Interviewer: A lone tryptophan sits on a helix in this site, near a run of strand residues. The target is an alpha/beta hydrolase from Actinomycetes, possibly one domain of it, and the design is a 69-residue minibinder.

The target: MANAAADAVLDWYDSLPTPRSVGLLGFSQGGAMVLQMMRRRPGVFAYGVQLGGFVVNDTQPGDGALRSGRPPVFWGRGVHDGVIPAAAVRRTAMFSTQHLSITERVYPDLGHDVAGREVPDLAAFVTDQIARR

The starting binder: MKVAGSVLAIPGDPLPSTSVRIPIPDPFEPDAPDDEASRRDAEIGRAVFERLRRELGPRASLISIELVA

Computed backbone of the complex, before any changes:
Amino acid sequence: MANAAADAVLDWYDSLPTPRSVGLLGFSQGGAMVLQMMRRRPGVFAYGVQLGGFVVNDTQPGDGALRSGRPPVFWGRGVHDGVIPAAAVRRTAMFSTQHLSITERVYPDLGHDVAGREVPDLAAFVTDQIARR
Amino acid sequence: MKVAGSVLAIPGDPLPSTSVRIPIPDPFEPDAPDDEASRRDAEIGRAVFERLRRELGPRASLISIELVA
């Protein structure tokens, strides 16, 4: 099901003029979609920001190429996030370490939300990625 | 129908800023979140997108993608 959703977005993306670079950002299920899109099109997206999300528990044909490219990804999450199961967090940490150039930030006073210091941190990450392109 | 998630695409080139709704298969049945949780997630995502728009300024191209199931 996540593949069909990612493919729908990617089909729409293919209809756009080809930009020099594109980054992706998403929260929660949108964060999972960011990772799924990057996995299905390795080398296409210059960076990702996934907030309170997770990696889908499957294997993608593109994971080898993703591991070779190691695109930069910001991962922000709250210590008190009760929505994302611990097993999904562990799986996402392992996947991210193996396949991405991961910048992980864990916020002690945050639940399933995007607030506080996470906002300037993710904005700084995006600004830096845009400057490098 | 409900917003199952949102993604923001950030092109490096100057493209028109826009937003789009993309119908997707219901990717999380039978475990679909309740309408309140989905609405809260969507509100948080929109607030992040609006804050990032302010931080990047008017020259940034932003494409907001709502995933609708």
């Amino acid at each position: 099901m996540a593949n069909a959703a990612a493919d729908a977005v990617l089909d729409w993306y293919d209809s756009l003029p080809t930009p020099r670079s594109v980054g992706l950002l998403g929260f929660s299920q949108g964060g999972a979609m960011v990772l799924q899109m990057m996995r299905r099109r390795p080398g296409v997206f210059a960076y990702g920001v996934q907030l309170g999300g997770f990696v889908v528990n499957d294997t993608q044909p593109g994971d080898g190429a993703l591991r070779s490219g190691r695109p930069p990804v910001f991962w922000g999450r709250g210590v008190h996030d009760g929505v994302i199961p611990a097993a999904a967090v562990r799986r996402t940490a392992m996947f991210s370490t193996q396949h991405l150039s991961i910048t992980e930030r864990v916020y002690p006073d945050l639940g399933h939300d995007v607030a506080g210091r996470e906002v300037p941190d993710l904005a700084a990450f995006v600004t830096d990625q845009i400057a490098r392109r | 129908m409900k917003v199952a998630g949102s993604v923001l695409a950030i092109p490096g080139d100057p493209l028109p800023s826009t937003s789009v709704r993309i119908p997707i298969p219901d990717p999380f049945e039978p475990d679909a979140p309740d309408d309140e949780a989905s609405r809260r997630d969507a509100e948080i995502g929109r607030a992040v997108f609006e804050r990032l728009r302010r931080e990047l300024g008017p020259r940034a191209s932003l494409i907001s993608i709502e995933l609708v199931a």

How are edits judged?

Designer: Each trial is compared with the best design so far, the reference. Structures and outcomes alike come from computation, with no assay behind them.

Interviewer: Does the binder with A9→L + P25→G + L56→F hold the target more tightly?

Designer: Seemingly not; its predicted grip loosens greatly. On the binder's first strand, L9 reaches target W12, Y13, V22 and L24, and helix residue F56 still meets target V126 and I130. But loop residue G25 gives up proline's contact with target A4, and binder L52 leaves target A123. No single edit can be blamed.

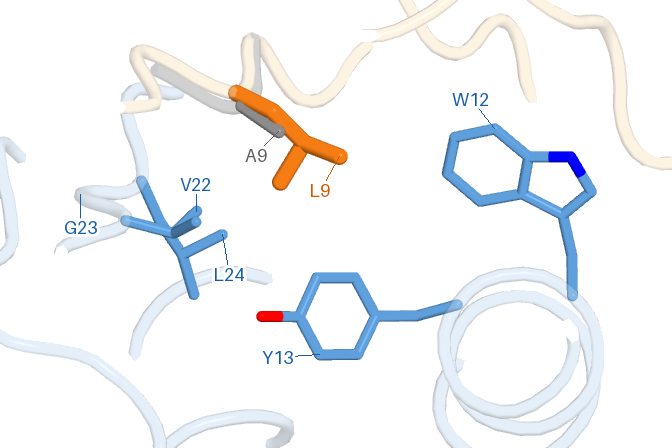
A9→L beside target W12, Y13, V22 and L24, with the old side chain gray, the new one orange and target residues blue. Throughout, dashed lines are the polar contacts of just the one model drawn; the discussion ignores those that don't recur across predictions.

Interviewer: What consequence does P23→E + F28→Y + R40→E have?

Designer: Predicted binding becomes weaker. Binder R40 forms a salt bridge with target D113 and a hydrogen bond to the target's H112 backbone; glutamate loses both. Binder Y28 leaves target Q29, and binder E23 finds no lasting partner. Charge reversal near an aspartate is a plausible cause, though it isn't isolated.

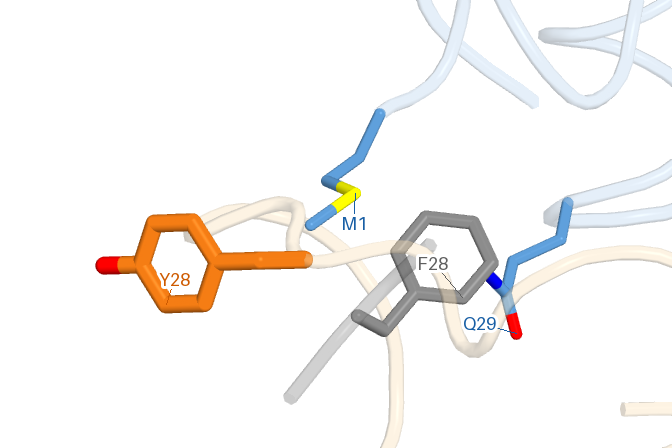
F28→Y with target M1 and Q29.

Interviewer: Is binding impaired by V7→F?

Designer: Yes, it is predicted to be. This first-strand valine rests against target L24, G30 and M33. Phenylalanine keeps those and adds target V9, so the contacts don't explain the loss. The ring may be too bulky here.

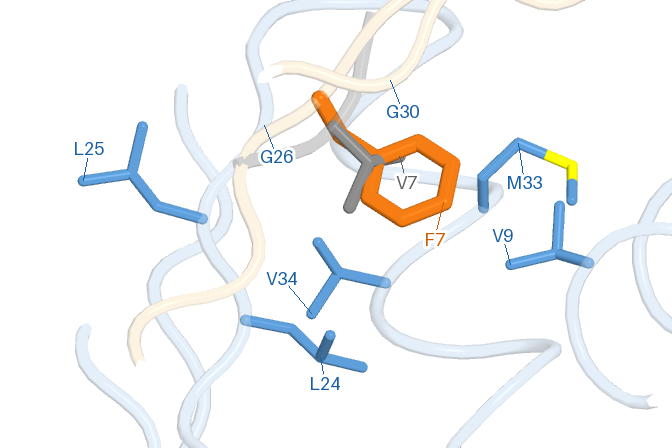
V7→F among target V9, L24, G30 and M33.

Interviewer: Does S6→K + P23→S + P25→E tighten the hold?

Designer: Seemingly not; the modelled hold is far looser. Binder K6 only grazes the target around G26 and F27, as serine does. Binder S23 loses a faint touch on target A8, and binder E25 no longer meets target A4. Removing both prolines may make the second strand and its following loop too flexible.

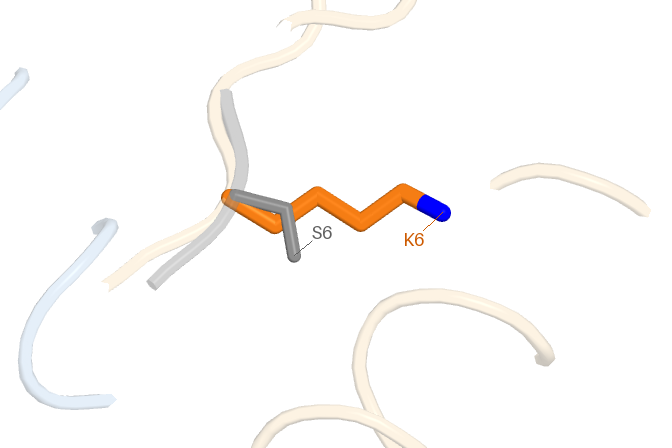
S6→K, with no target residue near enough to be drawn.

Interviewer: What does L52→H do to binding?

Designer: It becomes much weaker in the prediction. Leucine on the binder's helix lies against target A123, whereas histidine makes no stable contact. Along that helix, R40, I44 and R51 lose contacts with target H112, D113 and V119, respectively. A polar ring probably suits this hydrophobic face poorly and unsettles the helix.

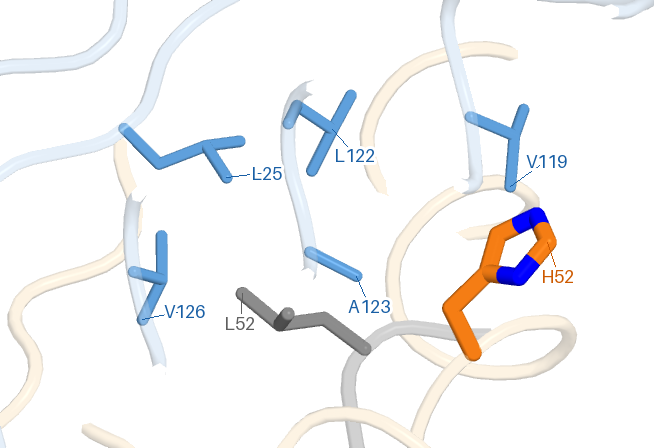
L52→H with target L25, V119, L122, A123 and V126.

Interviewer: Is binding impaired by L8→W + P27→I + L56→Y?

Designer: Yes, severely, as modelled. Binder W8 keeps the backbone pairing with target L25 and adds target G26. In the loop, I27 reaches target A2, Q29 and M33, while binder Y56 hydrogen-bonds to target A123 and T127. Binder D13 does lose contacts with target P19 and R20, but the contacts hardly account for so large a drop.

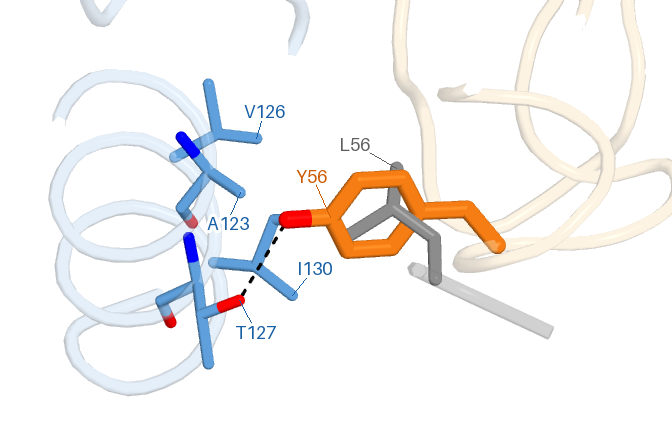
L56→Y with target A123, V126, T127 and I130.

Interviewer: Does the I10→N variant hold on more tightly?

Designer: Seemingly not; its computed grip loosens. The isoleucine's backbone pairs with target G23, while asparagine merely brushes target R20, S21, I130 and R133. Target L25 now pairs with binder S6 instead of L8, suggesting that the polar side chain lets the strand slip out of register.

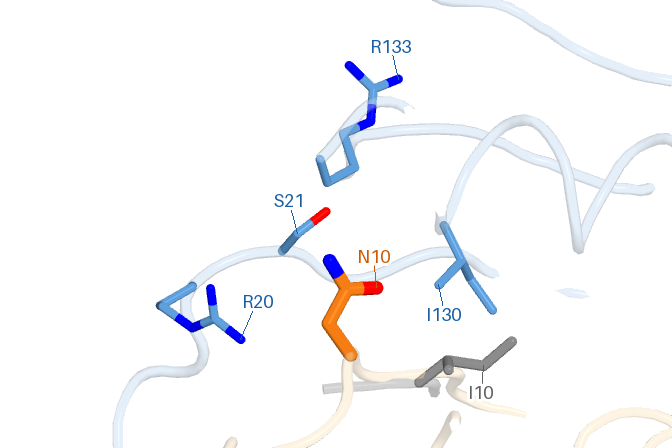
I10→N, with the old binder laid onto the new pose, near target R20, S21, I130 and R133.

Interviewer: What follows from P25→H + L52→Q + E55→K?

Designer: Much weaker predicted binding. On the binder's helix, Q52 and K55 still meet target A123, and Q52 adds target L122. However, binder H25 leaves target A4, and binder I22 loses the tryptophan, target W12. Burying a polar amide could be costly, as could losing the proline; this trial can't separate them.

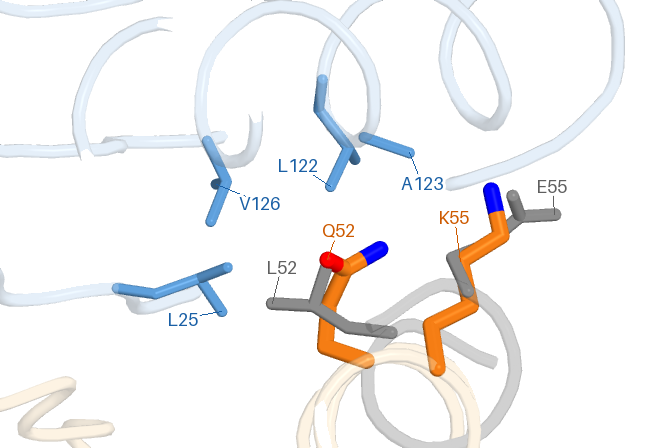
L52→Q + E55→K with target L25, L122, A123 and V126.

Interviewer: Does I24→V impair binding?

Designer: Not at all; predicted binding is enhanced, and this variant becomes the reference. The loop residue sits against target A5 before and after, and binder D13 loses its salt bridge to target R20, so the contacts offer no clear reason. Perhaps the shorter branched side chain fits more comfortably against the target's helix.

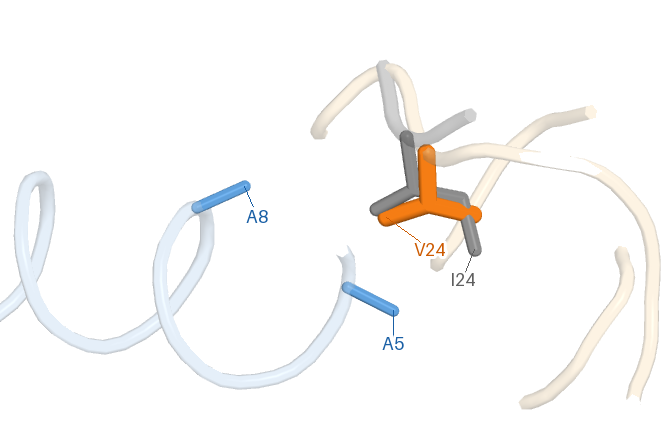
I24→V with target A5 and A8.

Interviewer: Does D41→E give a tighter grip than this new reference?

Designer: Seemingly not; the modelled grip loosens. From the binder's helix, aspartate hydrogen-bonds to target S28 and H112. Glutamate keeps the first bond but trades the second for one to the target's Q29 backbone. The charge is the same, so side-chain length probably matters.

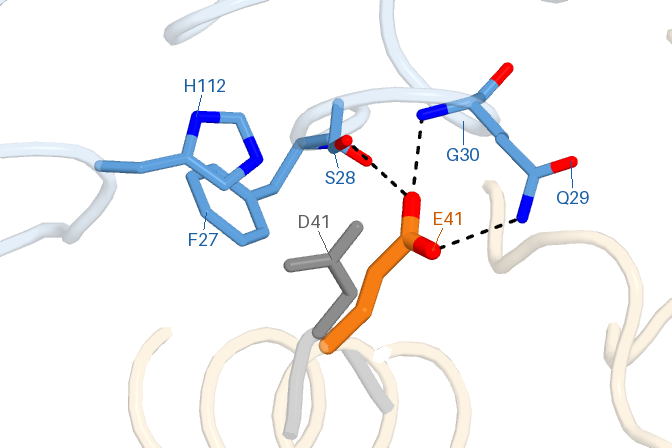
D41→E with target F27, S28, Q29 and H112.

Interviewer: What consequence does I44→V have?

Designer: Essentially none; computed binding is about the same, and the reference keeps isoleucine. Either side chain reaches from the helix to target F27, D113 and V114. Binder L52 loses target L122, but the smaller hydrophobic residue appears adequate.

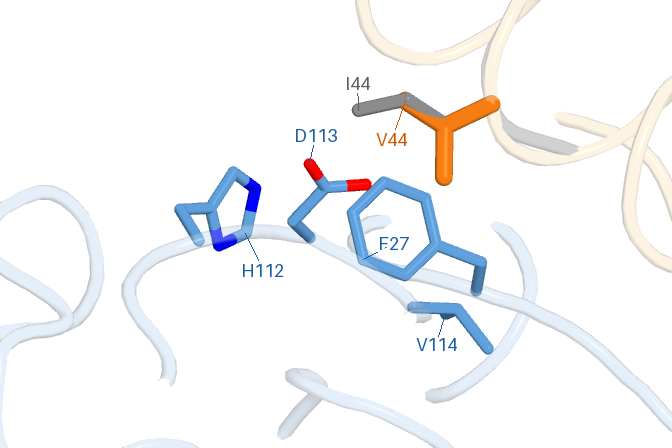
I44→V with target F27, H112, D113 and V114.

Interviewer: Is binding impaired by L56→Y alone?

Designer: Yes, in the prediction. Leucine touches target V126; tyrosine adds target T127 and I130, with hydrogen bonds to target A123 and T127. Meanwhile binder I10 loses target V126, and binder L52 loses target A123. The larger ring may win its contacts at its neighbours' expense.

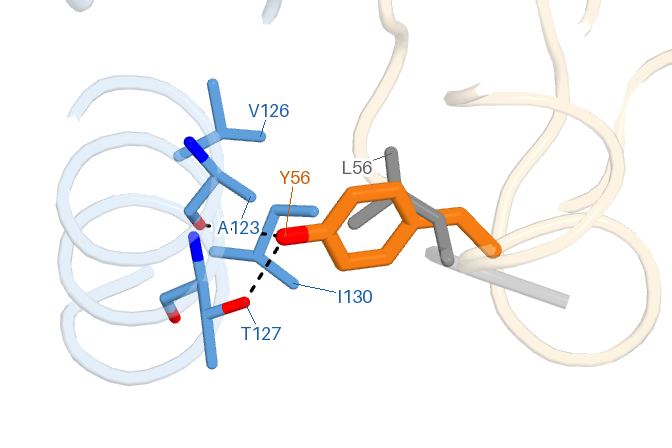
L56→Y beside target A123, V126, T127 and I130.

Interviewer: Does the L15→M variant hold the target more tightly?

Designer: Seemingly not; its predicted grip stays similar, so the edit isn't kept. In the binder's loop, methionine settles against target P19, which leucine only skims. Binder G12 switches its backbone bond from target S21 to R20. The contacts seem to rearrange without net benefit.

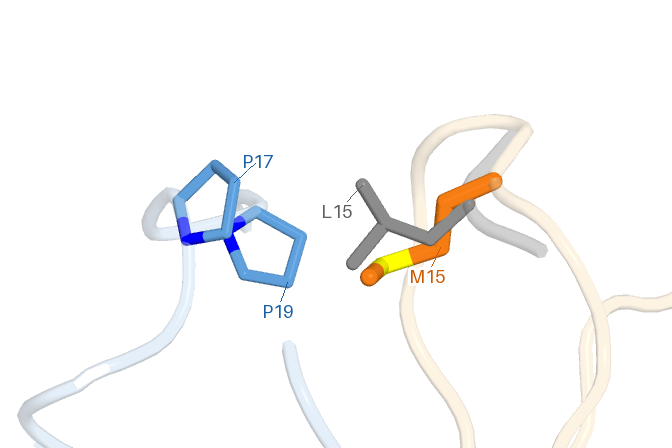
L15→M with target P17 and P19.

Interviewer: How does D13→K affect binding?

Designer: It is expected to weaken. The loop aspartate lies against target P19 and R20 and hydrogen-bonds to the latter's backbone. Lysine loses all of that, and binder G12 loses its bond to target S21. A positive charge beside an arginine is probably unwelcome.

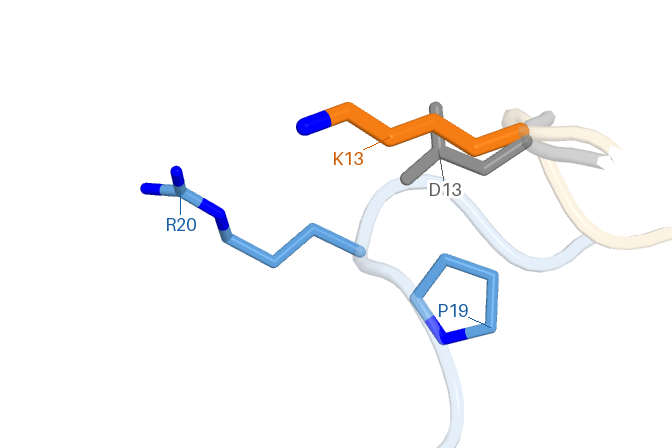
D13→K with target P19 and R20.

Interviewer: Does binding suffer with V24→A?

Designer: Yes, modelled binding is impaired. Alanine still touches target A5, but farther along the loop binder D31 loses target F54 and a salt bridge with target R91. Since valine outperforms both isoleucine and alanine, I infer that an intermediate size seats this loop best.

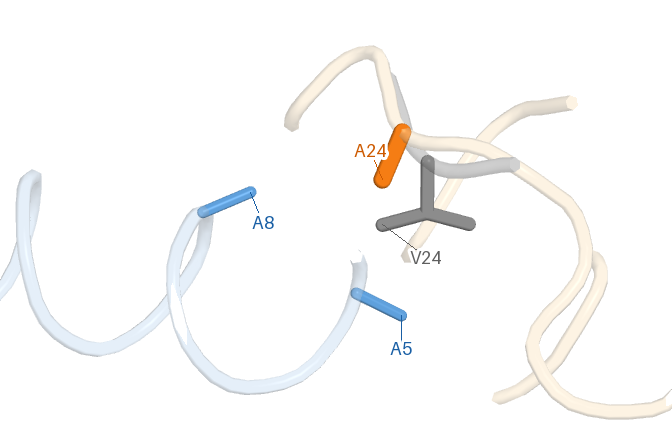
V24→A with target A5 and A8.

Interviewer: Does L8→A + P11→F + L15→Y make the hold tighter?

Designer: Seemingly yes; the predicted hold is tighter, and this becomes the reference. Binder A8 gives up side-chain packing on target L25 but retains the backbone bond. Where proline meets only target P19, binder F11 also covers target Y13, L16 and V22. Binder Y15 replaces a glancing touch on target P19 with packing against target L16 and a hydrogen bond to the target's P17 backbone. The aromatic rings plausibly cover this hydrophobic patch better, though the credit belongs to the three edits together.

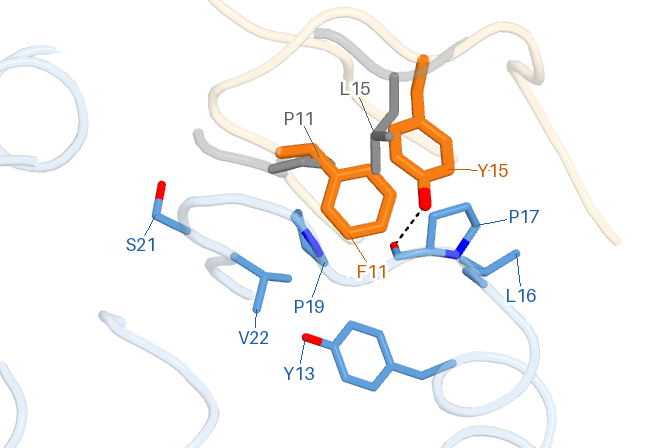
P11→F + L15→Y with target Y13, L16, P17, P19 and V22.

Interviewer: Which design comes out best overall?

Designer: The one carrying L8→A + P11→F + L15→Y + I24→V. It is predicted to bind far better than the start, with a confidently modelled interface.

Its sequence: MKVAGSVAAIFGDPYPSTSVRIPVPDPFEPDAPDDEASRRDAEIGRAVFERLRRELGPRASLISIELVA

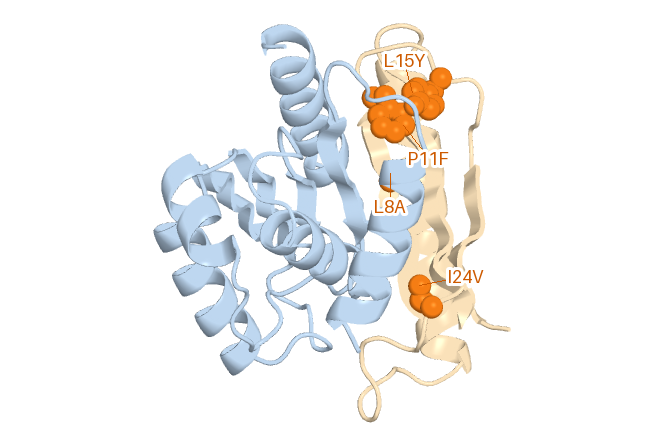
The whole final complex, target pale blue and binder pale orange, with the side chains changed by L8→A + P11→F + L15→Y + I24→V as orange spheres.

Interviewer: What does this target want from a binder?

Designer: The predictions favor a first strand paired with the target's backbone, with binder A8, I10 and G12 bonding to target L25, G23 and S21. They prefer a compact valine at binder position 7 and a hydrophobic isoleucine at 10. Aromatics at 11 and 15, near target L16, are favored as a set with alanine at 8.

Binder V20, I22, I63 and I65 surround target W12 with hydrophobic side chains, though no trial varies them. In the binder's long loop, valine at 24 suits target A5. Proline at 25 looks worth keeping: every variant replacing it fares far worse, although each carries other edits too.

On the binder's helix, the predictions favor a short acid at 41 for target S28 and H112, isoleucine or valine at 44, and leucines at 52 and 56 against the target helix around V126. They disfavor polar residues at binder positions 10 and 52, aromatic rings at 7 and 56, and charge reversal at 13 and possibly 40. Extra contacts alone are a poor guide to better predicted binding here.